# Side-chain substitutions in a minibinder against a DUF3055 protein

The target is a DUF3055 domain-containing protein from Alicyclobacillaceae: MGGGSVTDFIYMYDDKEKTETRYIGFVGEYGRFDLMITTTAHFYGKKVVTCLQSNRSAILNEKDAVNALYLEEAFGLGSEDMAKELSRFLVDNL

The starting design is a minibinder of 91 residues: NNEEIEAFKLGMTIIIQMIAPATPEVIALFGKIAEGELGLLMENPEFRRAMRLSGVDFERYEVTDVEVGNHYSDPKKLVLQVTFRRRLRRR

The binder meets the site mainly with its strands and their connecting loops. Binder F8, L10 and I15 cover a largely nonpolar surface that includes target Y13, F43 and I59. Binder Q17, Y72, V79 and Q81 lie along the target loop from A41 to Y44. The target's K46, K63 and D64 pair with oppositely charged binder side chains, and its helix bearing Y70 and E73 rests against binder M12 and L88.

All structures and outcomes here are computed judgments of the interface, and none has been checked by experiment. Each mutant carries one substitution in the binder and is compared with the baseline, the best design so far.

1. What does G69F do in the binder's third strand, where glycine only grazes target Y44? Predicted affinity is higher, and this mutant becomes the baseline. F69 packs against Y44, as binder Q17 now does, and binder T13 and I15 gain contact with target I59 and K46, respectively. Covering the tyrosine with an aromatic ring probably outweighs the losses, which include the salt bridge from binder E67 to target K46.

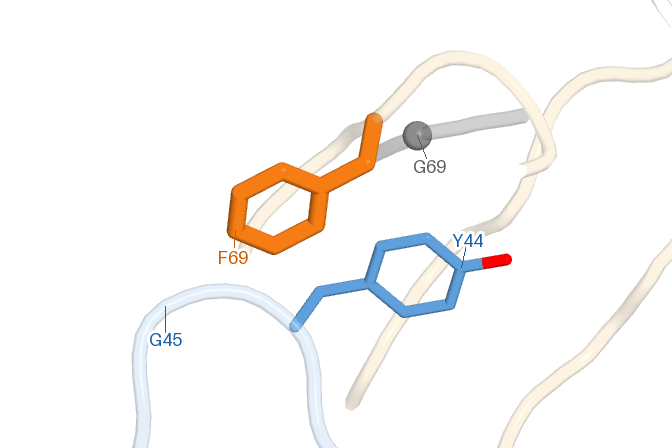
G69F is shown beside target Y44 and G45, with the old residue in gray, the new one in orange and the target's residues in blue. These views use one predicted model apiece and draw its polar contacts as dashes; only those that persist from model to model count as bonds in the text.

2. How does R85Q fare, given that this fourth-strand arginine forms a salt bridge with target D64 and leans on target Y70? Predicted affinity is about the same, so R85 stays. Glutamine hydrogen-bonds to D64 and still reaches Y70, which suggests that a neutral polar partner can stand in for the charge.

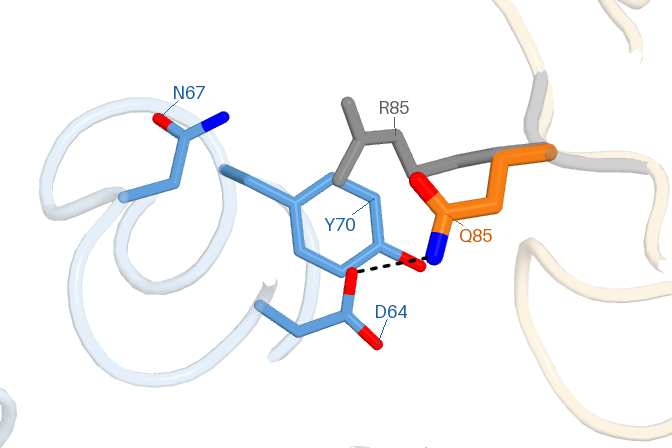
R85Q is shown with target D64, N67 and Y70.

3. What follows from Y72K, at a loop tyrosine that rests on target A41 and Y44 and hydrogen-bonds to Y44 through its own backbone? The prediction hardly moves, and the baseline keeps Y72. Lysine preserves these contacts while adding a salt bridge to target D15 and a hydrogen bond to target H42. The new polar bonds may only repay the cost of ordering a flexible chain and stripping water from it.

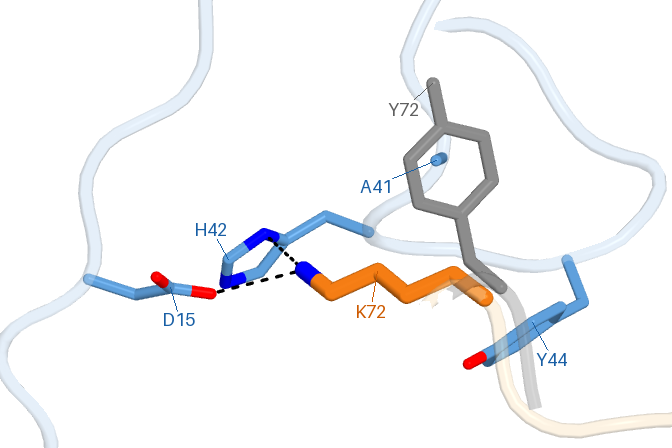
Y72K appears with target D15, A41, H42 and Y44.

4. What happens when F69M replaces the ring lying against target Y44 with a flexible chain? The result is a predicted loss, and F69 is retained. Methionine still touches Y44, but binder Q17 no longer does, and binder I15 loses contact with target K46. A flat, rigid ring probably supports the packing around the tyrosine better.

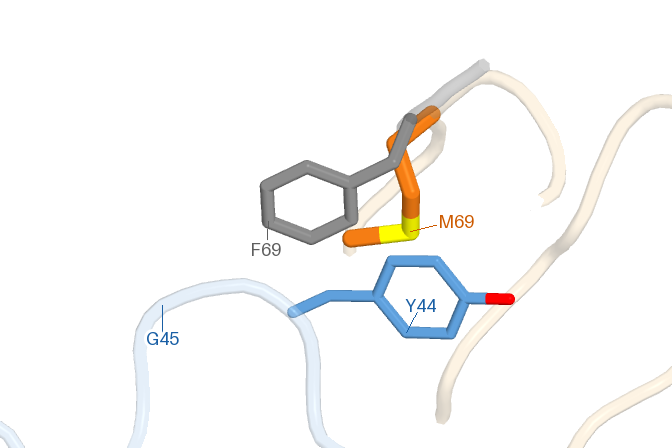
F69M is drawn beside target Y44 and G45.

5. Does K76D, a charge reversal at a binder loop position with no lasting target contact, make a difference? Predicted affinity is essentially unchanged, and so the baseline stands. Aspartate finds no steady partner either, so the position is probably too remote for its charge to matter.

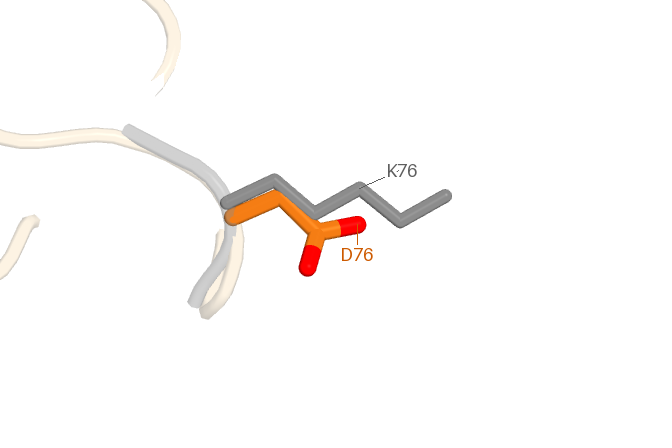
K76D is shown with no target residue near enough to draw.

6. What is the effect of H71W, which enlarges a loop histidine that only brushes target Y44? Predicted affinity is lower, and H71 stays. Tryptophan settles against target H42, and some contacts appear elsewhere, but target Y44 loses its packing with binder Q17 and its hydrogen bond to the backbone of binder Y72. The new side chain may pull the binder loop out of a shape that suits Y44.

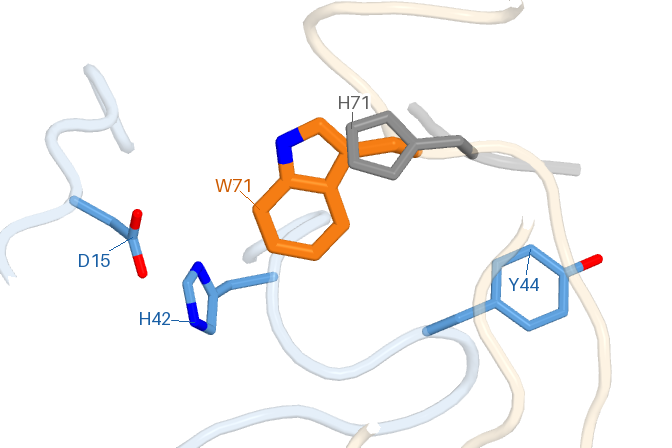
H71W appears with target D15, H42 and Y44.

7. How does Q81F perform in the fourth strand, where glutamine lies against target Y44 and hydrogen-bonds to its backbone? There is no clear predicted gain or loss, and the substitution is not carried forward. Phenylalanine contacts target F43, Y44 and K46, but binder Q17 loses its bond to the backbone of target H42, and binder T13 and I15 give up some packing. The ring's wider coverage may be offset by disturbance to its neighbours.

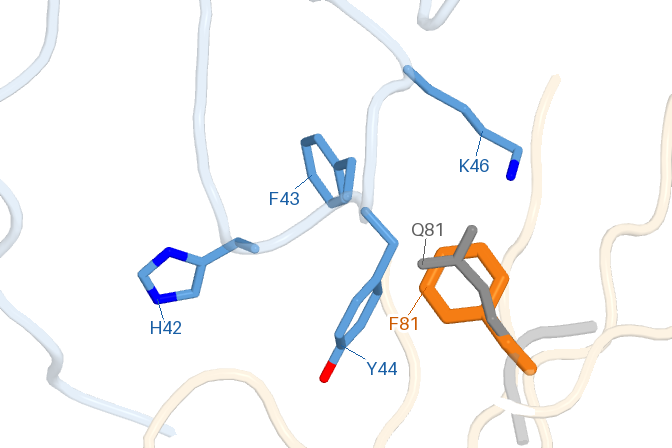
Q81F is shown with target H42, F43, Y44 and K46.

8. What comes of E67D, which shortens a third-strand glutamate in only faint contact with target Y44 and K46? Predicted affinity stays level, and E67 remains. Aspartate makes no steady contact with the target, and binder L10 slips off target A58. The glutamate apparently contributes little in this baseline, so shortening it costs little.

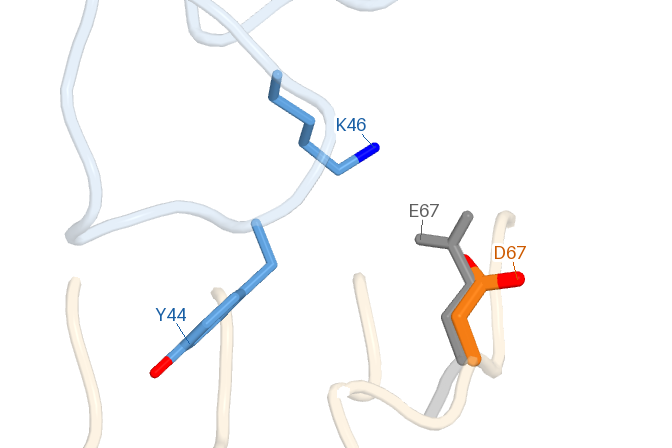
E67D is drawn with target Y44 and K46.

9. What if E67Y puts an aromatic ring at that same spot, on the fringe of target Y44 and K46? This mutant shows a predicted loss and is set aside. The new tyrosine packs against Y44, but binder Q17 loses its contact with Y44, as does the backbone of binder Y72. The salt bridge from binder D65 to target K63 also breaks. The bulky ring seems to displace more useful interactions than it supplies.

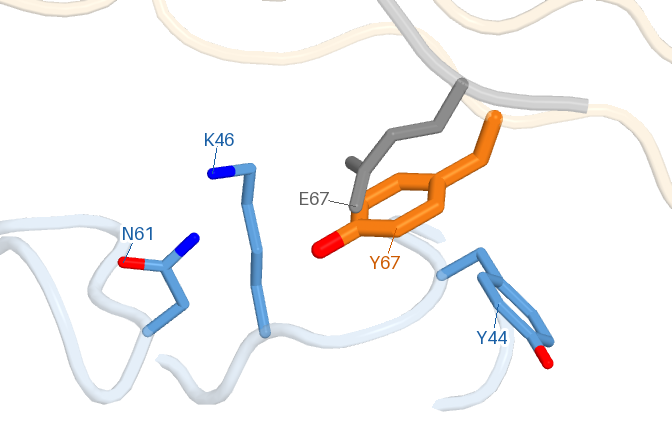
E67Y appears with target Y44, K46 and N61.

10. How does the interface respond to Q17Y, at a second-strand glutamine that hydrogen-bonds to the backbone of target H42 and touches target Y44? Predicted affinity is much as before, so Q17 stays. Tyrosine performs both roles, which likely explains the tie. Among the shifts elsewhere, target K46 trades its salt bridge with binder D65 for one with binder E67.

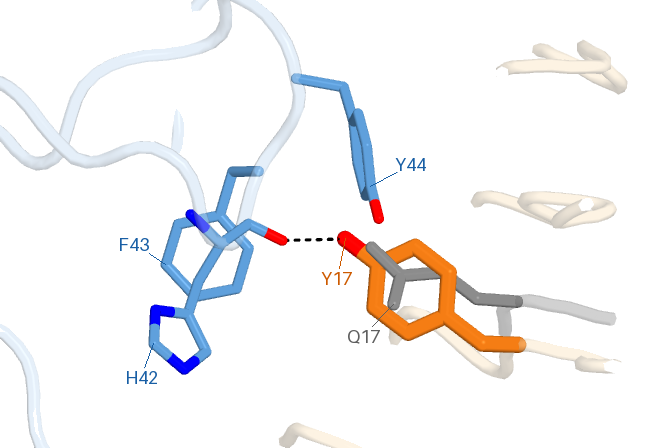
Q17Y is shown beside target H42, F43 and Y44.

11. What does D65H do to a third-strand position where aspartate forms salt bridges with target K46 and K63 and a hydrogen bond with target N61? Predicted affinity is far lower, and the baseline keeps D65. Histidine touches and hydrogen-bonds to K46, but the salt bridges and the N61 bond are gone, along with the bond from the backbone of binder T64 to K63. A mostly neutral ring is probably a poor replacement for a negative charge between lysines.

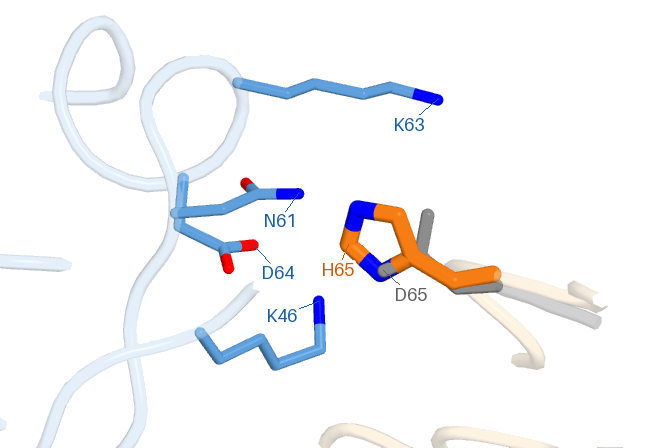
D65H is drawn with target K46, N61, K63 and D64.

12. How does H71L fare, placing an aliphatic side chain where the loop histidine just skims target Y44? It brings a large predicted loss and is dropped. Leucine has no lasting target contact. As with tryptophan, target Y44 loses binder Q17 and the backbone bond from binder Y72, and binder T13 leaves target I59. Histidine may help hold the loop's shape, though its own target contacts do not explain so large an effect.

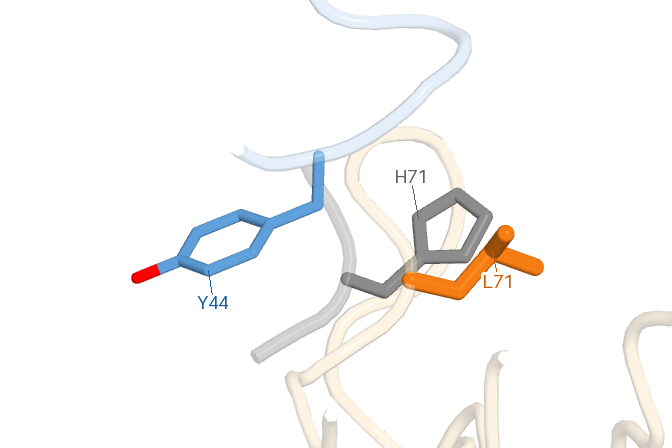
H71L appears near target Y44.

13. What happens with Y72P, where tyrosine sits against target A41 and Y44 and its backbone hydrogen-bonds to Y44? Predicted affinity is much lower, so Y72 remains. Proline keeps only a glancing contact with A41, and binder Q17 and V79 also come away from Y44. Unlike tyrosine or lysine, proline has a short reach, lacks a backbone NH and restricts the chain's shape, any of which could unseat this loop.

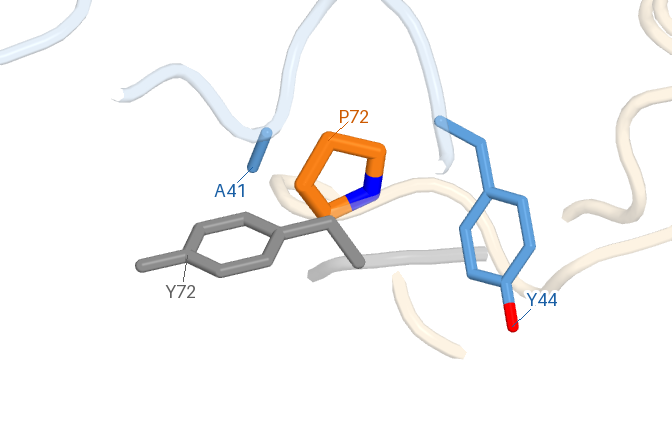
Y72P is shown with target A41 and Y44.

14. What is the result of F69I, which trades the ring on target Y44 for a branched side chain common in strands? Predicted affinity is lower, and F69 stays. Isoleucine still meets Y44, but binder I15 leaves target K46, and binder Q81 moves its hydrogen bond from the backbone of target Y44 to that of F43. Methionine causes these shifts too, suggesting that the ring's shape matters beyond its nonpolar character.

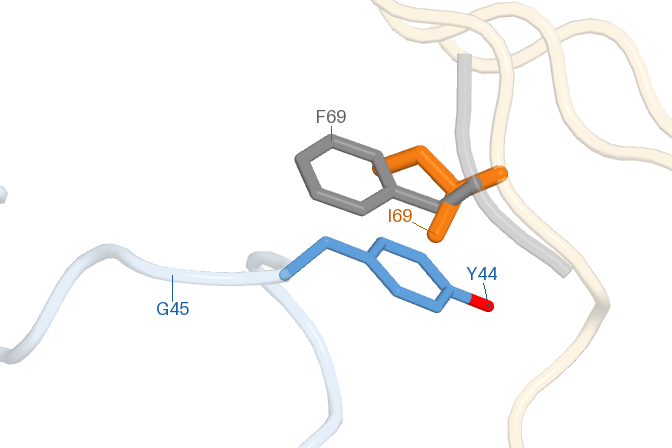
F69I is drawn beside target Y44 and G45.

15. Does N70I matter, at a third-strand asparagine in marginal contact with target Y44? The prediction is about even, and the baseline keeps N70. Isoleucine is just as marginal, so this side chain probably has little part in the interface. Binder Q17 loses contact with Y44 here too, a hint that this change alone does not explain the earlier predicted losses.

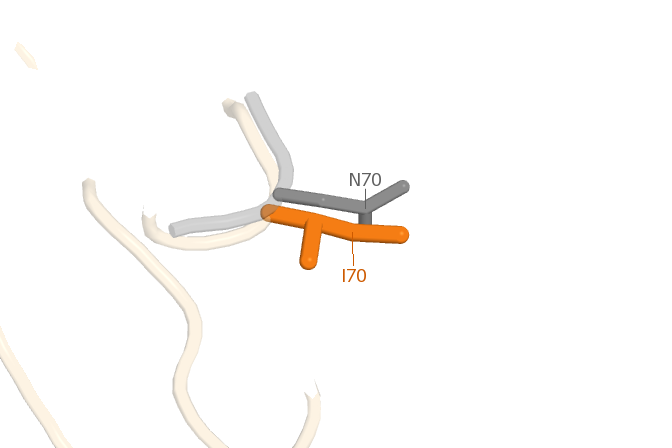
N70I appears with no target residue close enough to be drawn.

16. What does Q81L do, exchanging the glutamine that touches target Y44 and bonds to its backbone for a nonpolar side chain of similar size? It gives a predicted gain and becomes the baseline. Leucine packs against target F43 and Y44. Farther off, binder A7 gains packing and a backbone-to-backbone hydrogen bond with target M12, while binder T13 loses its bond to target Y70. Leucine may suit the aromatic patch without the bulk of phenylalanine, although the distant changes could also contribute.

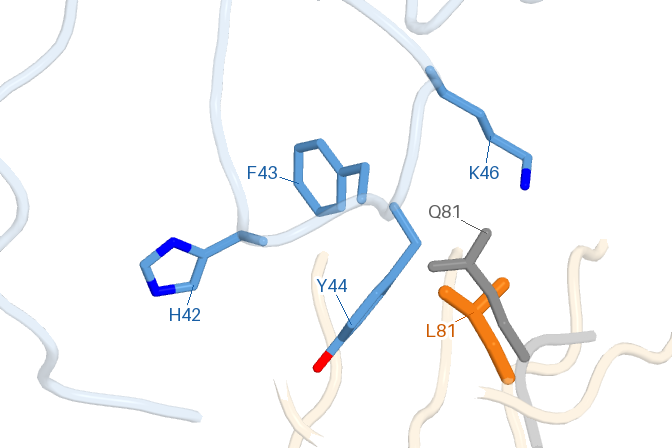
Q81L is shown with target H42, F43, Y44 and K46.

17. How does Y72K fare alongside L81, now that the tyrosine packs against target A41, H42 and Y44, hydrogen-bonds to H42 and holds Y44 through its backbone? Predicted affinity is lower, and Y72 is kept. Lysine retains the packing and the backbone bond and pairs with target D15, but lacks the H42 hydrogen bond. Binder A7 also parts from target M12, and binder L81 from target F43. A previously neutral substitution may be costly here because it undoes contacts that arrive with L81.

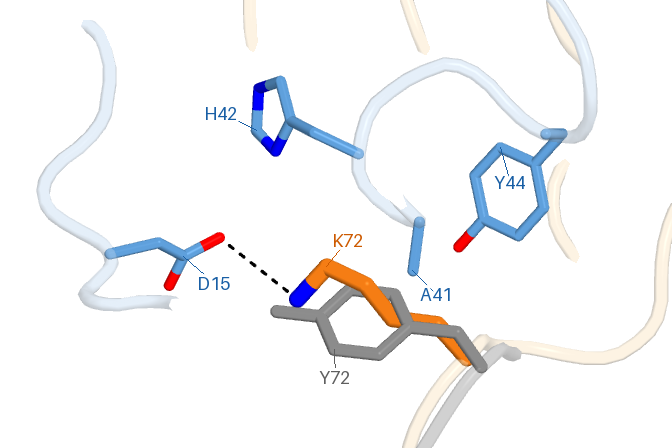
Y72K is drawn with target D15, A41, H42 and Y44.

The best design carries G69F and Q81L, and its predicted affinity is far higher than that of the starting design. Its interface is modelled with confidence.

Its sequence is: NNEEIEAFKLGMTIIIQMIAPATPEVIALFGKIAEGELGLLMENPEFRRAMRLSGVDFERYEVTDVEVFNHYSDPKKLVLLVTFRRRLRRR

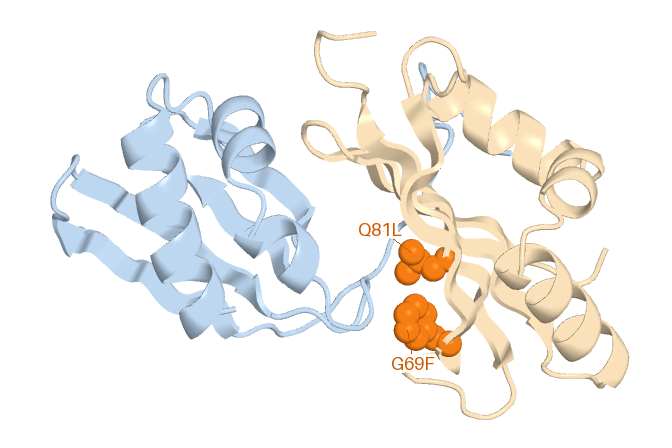
The whole final complex is shown with the target in pale blue, the binder in pale orange and the side chains changed by G69F and Q81L as orange spheres.

The predictions favor a binder that covers target F43 and Y44 with well-fitted nonpolar side chains. At binder position 69, phenylalanine does better than glycine, methionine or isoleucine. At position 81, leucine improves on glutamine, whereas phenylalanine only matches it. Binder F8, L10 and I15 extend the packing across target Y13, F43 and I59, and binder M12 and L88 cover the target's Y70 helix, though no mutant tests these positions.

The predictions also favor a negative charge at binder position 65, facing target K63, together with histidine at 71 and tyrosine at 72, where the binder backbone bonds to target Y44. Binder positions 17 and 85 accept the tested alternatives that keep a hydrogen bond to target H42 and D64, respectively, and E67D, N70I and K76D make little difference. The binder substitutions most worth avoiding are D65H, H71L and Y72P, followed by bulky rings at 67 or 71 and, once L81 is present, lysine at 72.